Q: How does a binder cover an exposed, oily patch of protein while accommodating the charged side chains and polar backbone around it? That is the problem at this largely helical site on a bacterial DUF4258 domain-containing protein.

The target sequence is: MECDTLEFSRHALMKMFTRGITVDDIRSIVNLGEIINDYPDDKPLPSALLLGFIDNKPLHVVLARDIQKKHCIIVTAYVPDIALWQADFKTRKQ

The starting minibinder, 63 residues long, is: MEGESILVQIFNKLQKAKRMLSPEGQELVTKFFEAVMNSPDSEYELLKEALKSVEEVLKKLEQ

The two are predicted to dock like this:
Amino acid sequence: MECDTLEFSRHALMKMFTRGITVDDIRSIVNLGEIINDYPDDKPLPSALLLGFIDNKPLHVVLARDIQKKHCIIVTAYVPDIALWQADFKTRKQ
Amino acid sequence: MEGESILVQIFNKLQKAKRMLSPEGQELVTKFFEAVMNSPDSEYELLKEALKSVEEVLKKLEQ
Repeated sequence: MECDTLEFSRHALMKMFTRGITVDDIRSIVNLGEIINDYPDDKPLPSALLLGFIDNKPLHVVLARDIQKKHCIIVTAYVPDIALWQADFKTRKQ
Repeated sequence: MEGESILVQIFNKLQKAKRMLSPEGQELVTKFFEAVMNSPDSEYELLKEALKSVEEVLKKLEQ
């Protein structure tokens, strides 16, 4: 993901705090993670779901991006629930 | 690091401190952080005062 600047919403910081997710974990996933869903019509900004792994544990990161400024806003982050996601953590169970 | 928002700086300090606490201390720090993040007031003044209060509580819980 091309992010020149990274901003954390209060909501994201709250979720990261209770879930034990660090700012460095988020930076790693933004830099090295895979975009698994893209939401170009999201308001006020396009958003995306990223998948990455910290110490072999999966994390999902939701961010919104101002594409022209390459400014990324972290919306939330969580450990994908195996009851809801296939073993690859990219495909929802339905 | 430098240039991070005040909220991110507080997040980093409290998350590091939380790792050094008992389960009861971790719960207290988490509830305090949530209250700070839900505050409707100015980020600078309220957060600075709140951080000092948290530091005092953390000293009591280190036993």

A: The binder lays two helices across the target's F8, L13, M14, M16, F17 and V23, a patch bordered by the positively charged R10 and R27. All structures and binding effects here are computed, with none measured experimentally. Each step is compared with the baseline, the best design up to that point.

Q: What does F11Y+D41Q do, in the binder's first helix and a loop?

A: The pair is expected to hurt. Binder F11 rests against target L13, M16, F17 and V23. Tyrosine keeps those contacts and adds hydrogen bonds to the target backbone at M16, F17 and I21. However, binder Q15 loses its hold on target I21 and T22, binder V8 leaves target L13, and position 41 no longer grazes target R10. The hydroxyl may displace existing interactions, though neither change is tested alone.

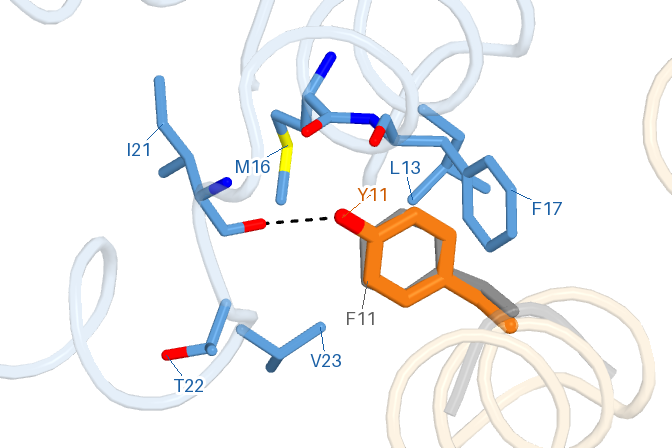
F11Y beside target L13, M16, F17 and I21, with the old side chain gray, the new one orange and target residues blue. In every panel, a dashed line is a polar contact in that particular model; the text goes by what most predictions agree on, which may be fewer bonds.

Q: What about M37Y, in the second helix?

A: This is also expected to hurt. Binder M37 lies against target R10, L13 and M14, and its backbone hydrogen-bonds to R10. Tyrosine keeps all but the L13 contact, while binder E34 now meets target M14. A flexible methionine probably follows this surface better than a rigid ring.

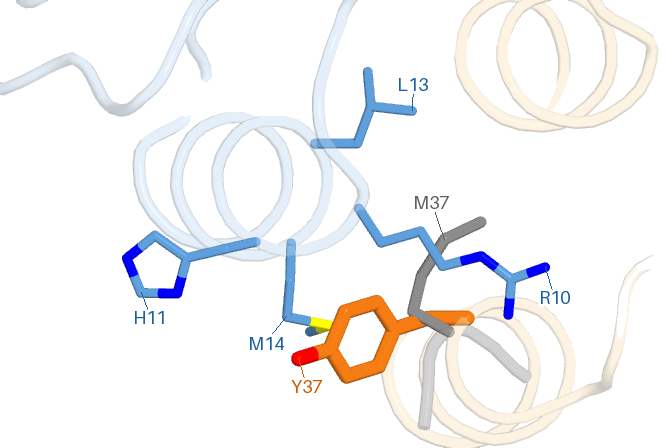
M37Y with target R10, L13 and M14.

Q: And K18L, in the first helix?

A: Little difference is expected, so the baseline stays. Leucine still touches target F17 but cannot make lysine's hydrogen bond to its backbone. Binder Q15 gains a bond to the backbone of target M16, while binder V29 loses target F17, so the effects may cancel.

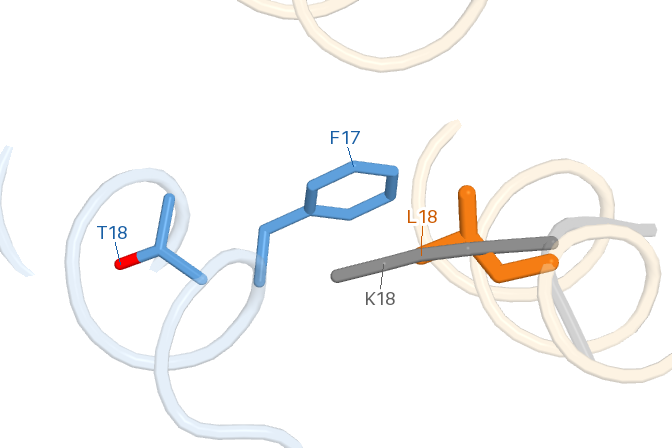
K18L next to target F17 and T18.

Q: How does F11R fare?

A: It is expected to hurt badly. The variant has no reliable predicted placement, so its contacts cannot be read. The likely difficulty is burying a charge where phenylalanine sits among target L13, M16, F17 and V23, with no acidic partner to offset the loss of water.

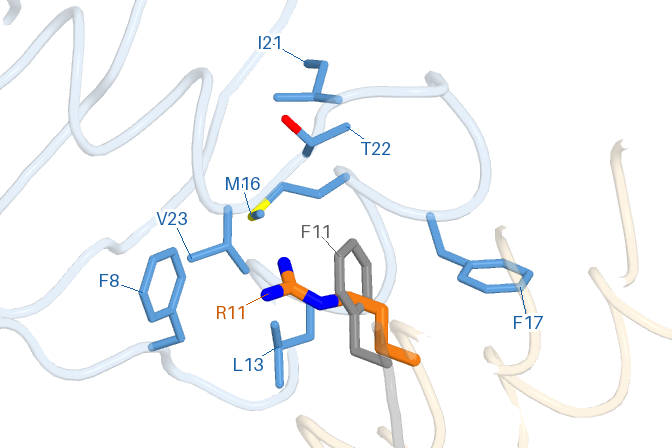
F11R, laid onto the earlier design's pose, among target L13, M16, F17 and V23.

Q: What comes of F33Y+E43D, in the second helix and a loop?

A: Together they are expected to hurt. Either ring at binder position 33 contacts target L13 and F17, and neither acid at 43 engages the target consistently. A hydroxyl may be unwelcome in these oily surroundings, but the contacts do not explain the result.

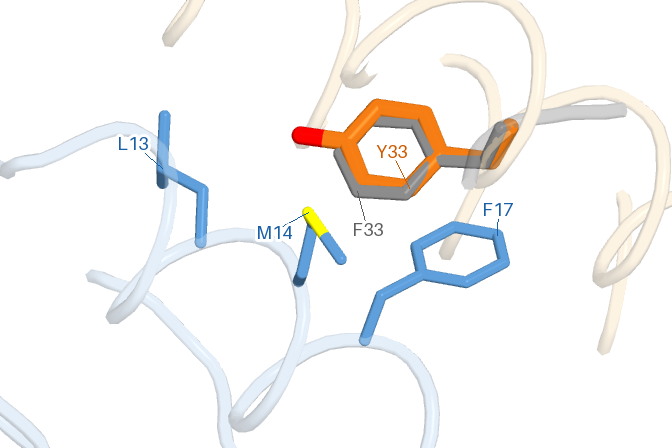
F33Y against target L13, M14 and F17.

Q: What if the binder takes K18W?

A: The expected effect is neutral. Like leucine, tryptophan keeps the contact with target F17 and gives up the backbone hydrogen bond. Its larger surface finds no additional partner.

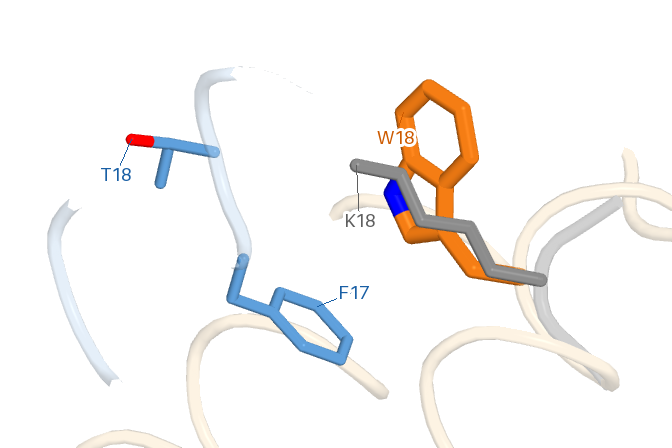
K18W alongside target F17 and T18.

Q: And the shorter side chains of E4D+K18S?

A: They are expected to leave binding about the same. In the binder's opening loop, aspartate preserves the salt bridge to target R27. Serine at 18 loses steady contact with the target, which, alongside the leucine and tryptophan results, suggests that this position contributes little.

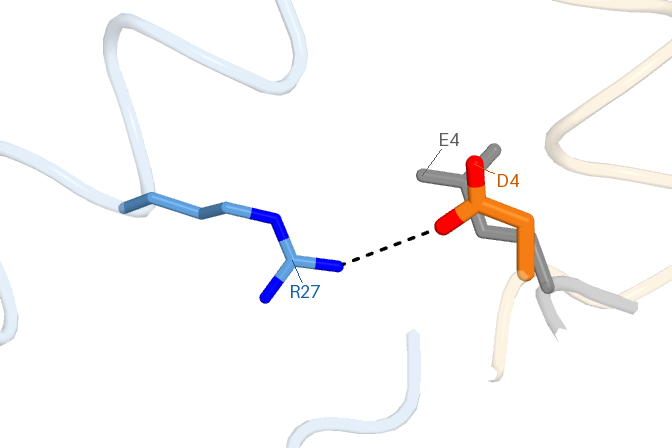
E4D with target R27.

Q: What happens with F11N+M37E, one change in each helix?

A: That is expected to hurt severely, and no dependable bound arrangement emerges. Both original side chains cover target L13 and its hydrophobic neighbors. An amide and an acid probably make poor substitutes there, though their shares of the damage cannot be separated.

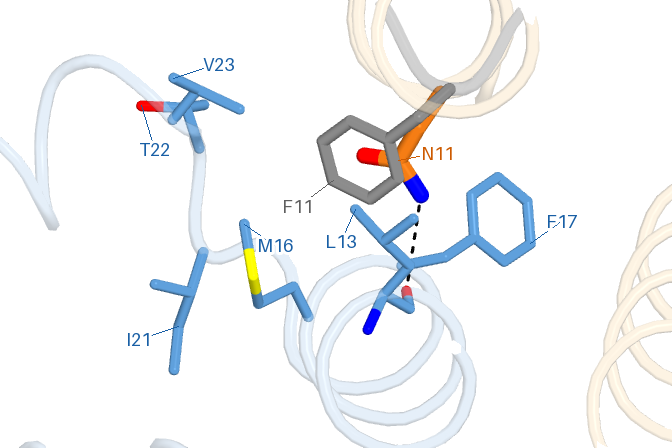
F11N with target L13, M16, F17 and V23.

Q: How about F11L?

A: Leucine is expected to hurt. It retains target M16 and F17 but no longer reaches L13 or V23. Binder L7 picks up target L13 as binder V8 loses it. Being hydrophobic seems insufficient here, since phenylalanine also has the breadth to span the patch.

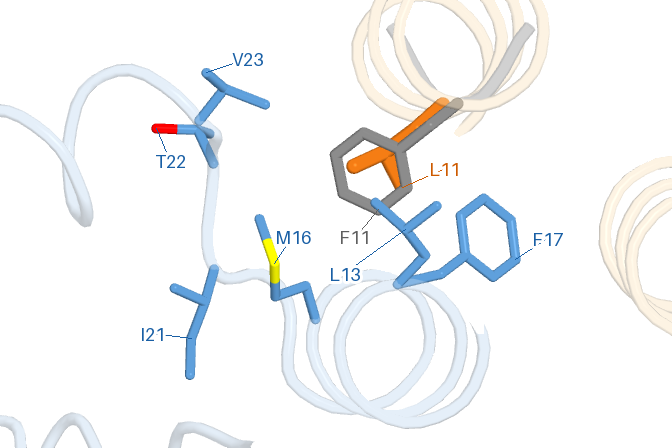
F11L amid target L13, M16, F17 and V23.

Q: What does V36Y do in the second helix?

A: It is expected to hurt, leaving the starting design as the baseline. Both side chains only brush target R10, but the backbone of binder S39 loses its hydrogen bond to that arginine. The added bulk may disturb the adjoining loop.

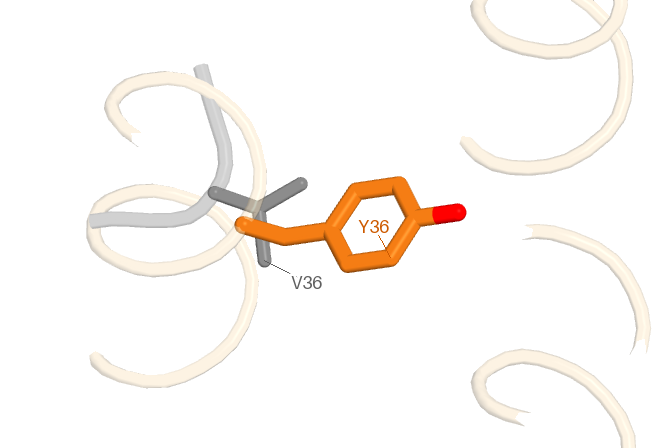
V36Y, with no target residue close enough to draw.

Q: And A17I, in the first helix?

A: This change is expected to help, and it enters the baseline. Neither alanine nor isoleucine has lasting contact with the target, so the interface offers no explanation. Better packing within the binder is one possibility.

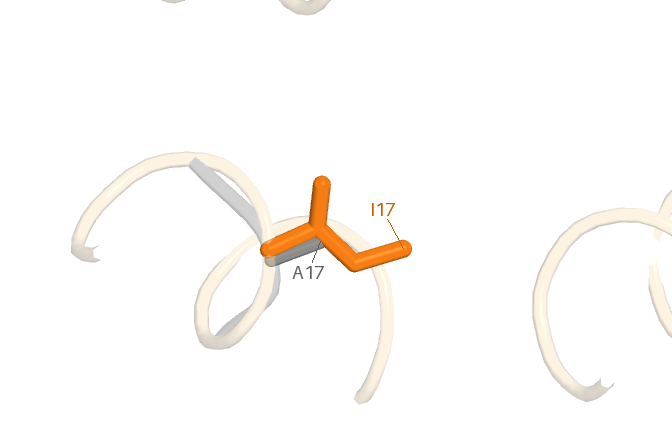
A17I, with no target residue near enough to show.

Q: What about adding M1N+E2P in the opening loop?

A: The pair is expected to help and is carried forward with A17I. Neither position engages the target steadily, before or after. Proline restricts backbone motion and might order the loop, but that is conjecture, and either change could be responsible.

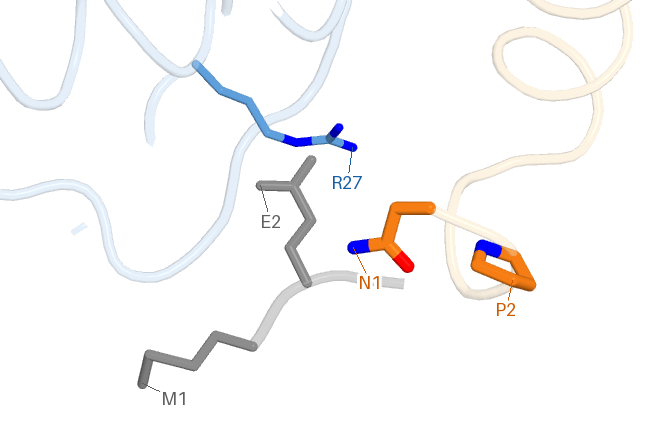
M1N+E2P and target R27, with the old binder laid onto the new pose.

Q: How does M37P compare with that baseline?

A: It is expected to hurt greatly. Proline only skims target R10, giving up methionine's contacts with target L13 and M14 and the backbone bond to R10. The backbones of binder E34 and V36 bond to that arginine instead, and binder L7 reaches target L13, apparently without making up the loss. Proline also lacks a backbone NH and may distort the helix.

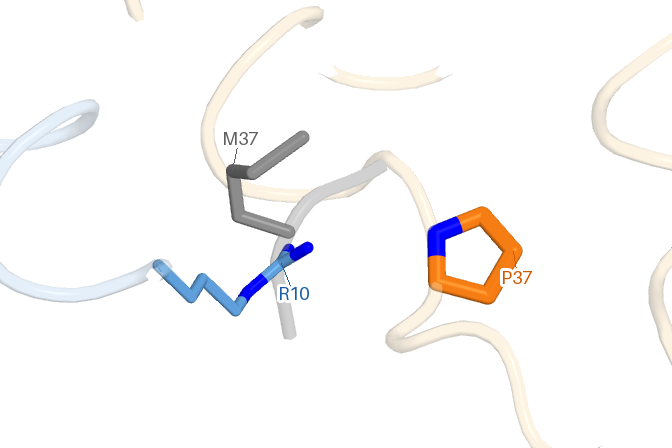
M37P near target R10, with the old binder laid onto the new pose.

Q: What follows from V8S, in the first helix?

A: Serine is expected to hurt a great deal. Binder V8 nestles against target F8 and L13, whereas the smaller, polar serine hardly reaches F8. The salt bridge from binder E4 to target R27 also disappears. Valine may both cover the patch and position the nearby loop.

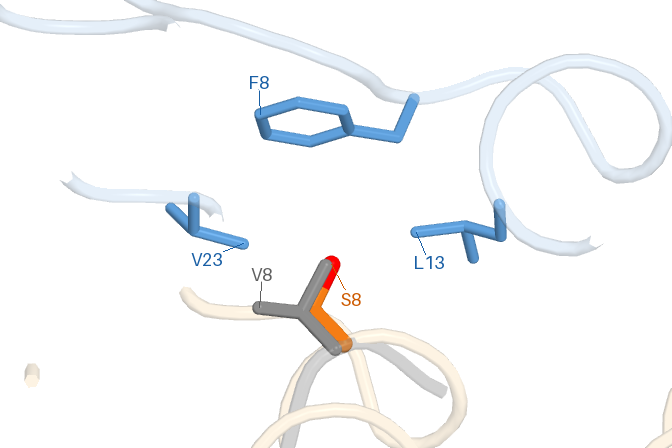
V8S facing target F8, L13 and V23.

Q: And V8R+Q15V, both in that helix?

A: These too are expected to hurt sharply. The binder's new arginine touches target F8 and bonds to the backbone of target L6, but loses L13 and brings positive charge close to target R27. Binder E4 trades its salt bridge for a bond to the backbone of target F8. Valine at 15 keeps target F17 but loses T22 and the I21 backbone bond. Binder F11 gains target T22, while binder M37 loses target L13. Repulsion and lost contacts could both contribute.

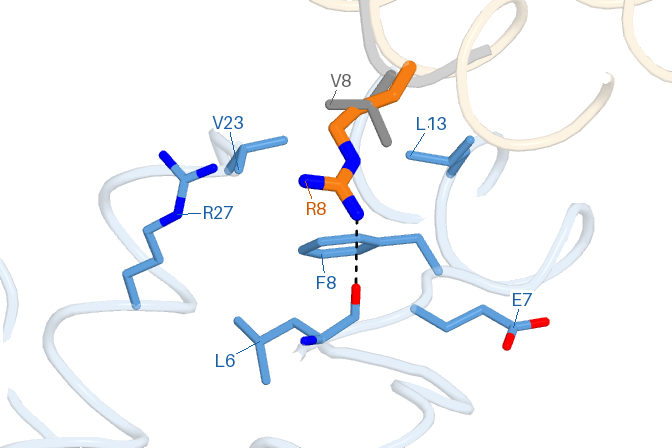
V8R with target L6, F8, L13 and R27.

Q: What about G25K+S39I, in the second helix and the loop after it?

A: This combination is expected to help, and both changes join the baseline. Binder S39 by now only grazes target R10, whereas I39 hydrogen-bonds to it through the backbone. Position 25 makes no steady target contact either way, though lysine generally suits a helix better than glycine. A better-placed loop or a steadier helix could explain the gain. It comes despite binder K18 losing its bond to target F17 and binder M37 no longer packing against target R10.

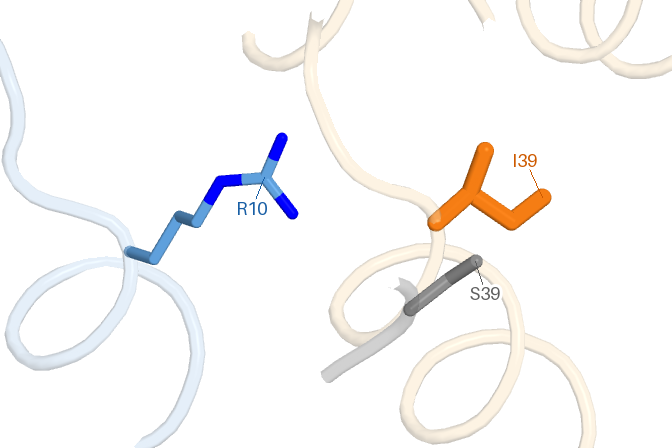
S39I beside target R10.

Q: And N1S, at the binder's amino terminus?

A: No appreciable effect is expected, so N1 stays. Neither small polar side chain has a persistent contact with the target.

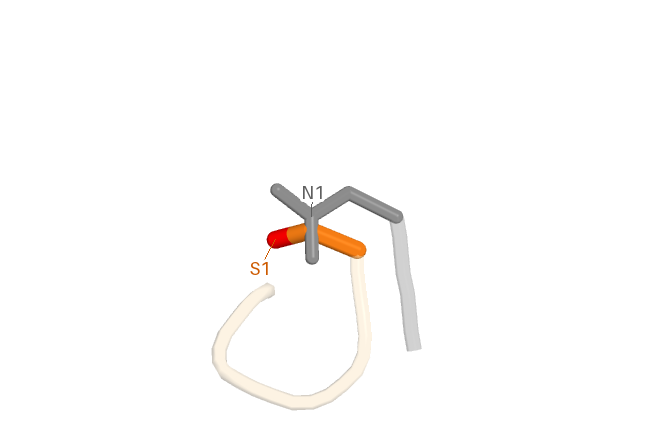
N1S, with no target residue within drawing range.

Q: Which design ranks highest overall?

A: The one carrying M1N+E2P+A17I+G25K+S39I. It is predicted to bind far better than the start, with a confidently modelled interface.

Its sequence is: NPGESILVQIFNKLQKIKRMLSPEKQELVTKFFEAVMNIPDSEYELLKEALKSVEEVLKKLEQ

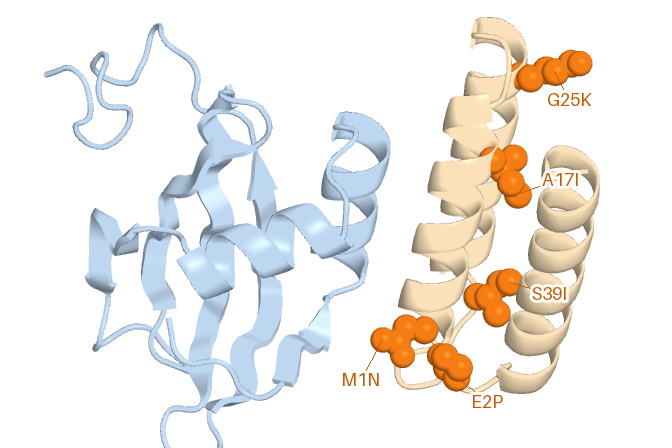
The whole final complex, with the target pale blue, the binder pale orange and side chains that differ from the start as orange spheres.

Q: What does this target want from a binder?

A: The predictions favor a closely fitted hydrophobic center: compact V8 against target F8 and L13, aromatic F11 across target L13, M16, F17 and V23, and flexible M37 over target L13 and M14. Binder F33 adds another ring, joining L14, V29 and T30 around the target's F17.

At the rim, the favored design pairs the acids E4 and D41 with target R27 and R10 respectively. Binder Q15 bonds to the backbone of target I21, and the binder backbone at 37 and 39 bonds to target R10. Binder position 18 tolerates varied side chains, and positions without steady target contact can matter too, perhaps by supporting the fold.

The predictions disfavor polar or charged replacements in the center, a smaller side chain at binder position 11, tyrosine at 36 or 37, and proline at 37. Extra hydrogen bonds appear to be a poor trade when they disturb the hydrophobic fit.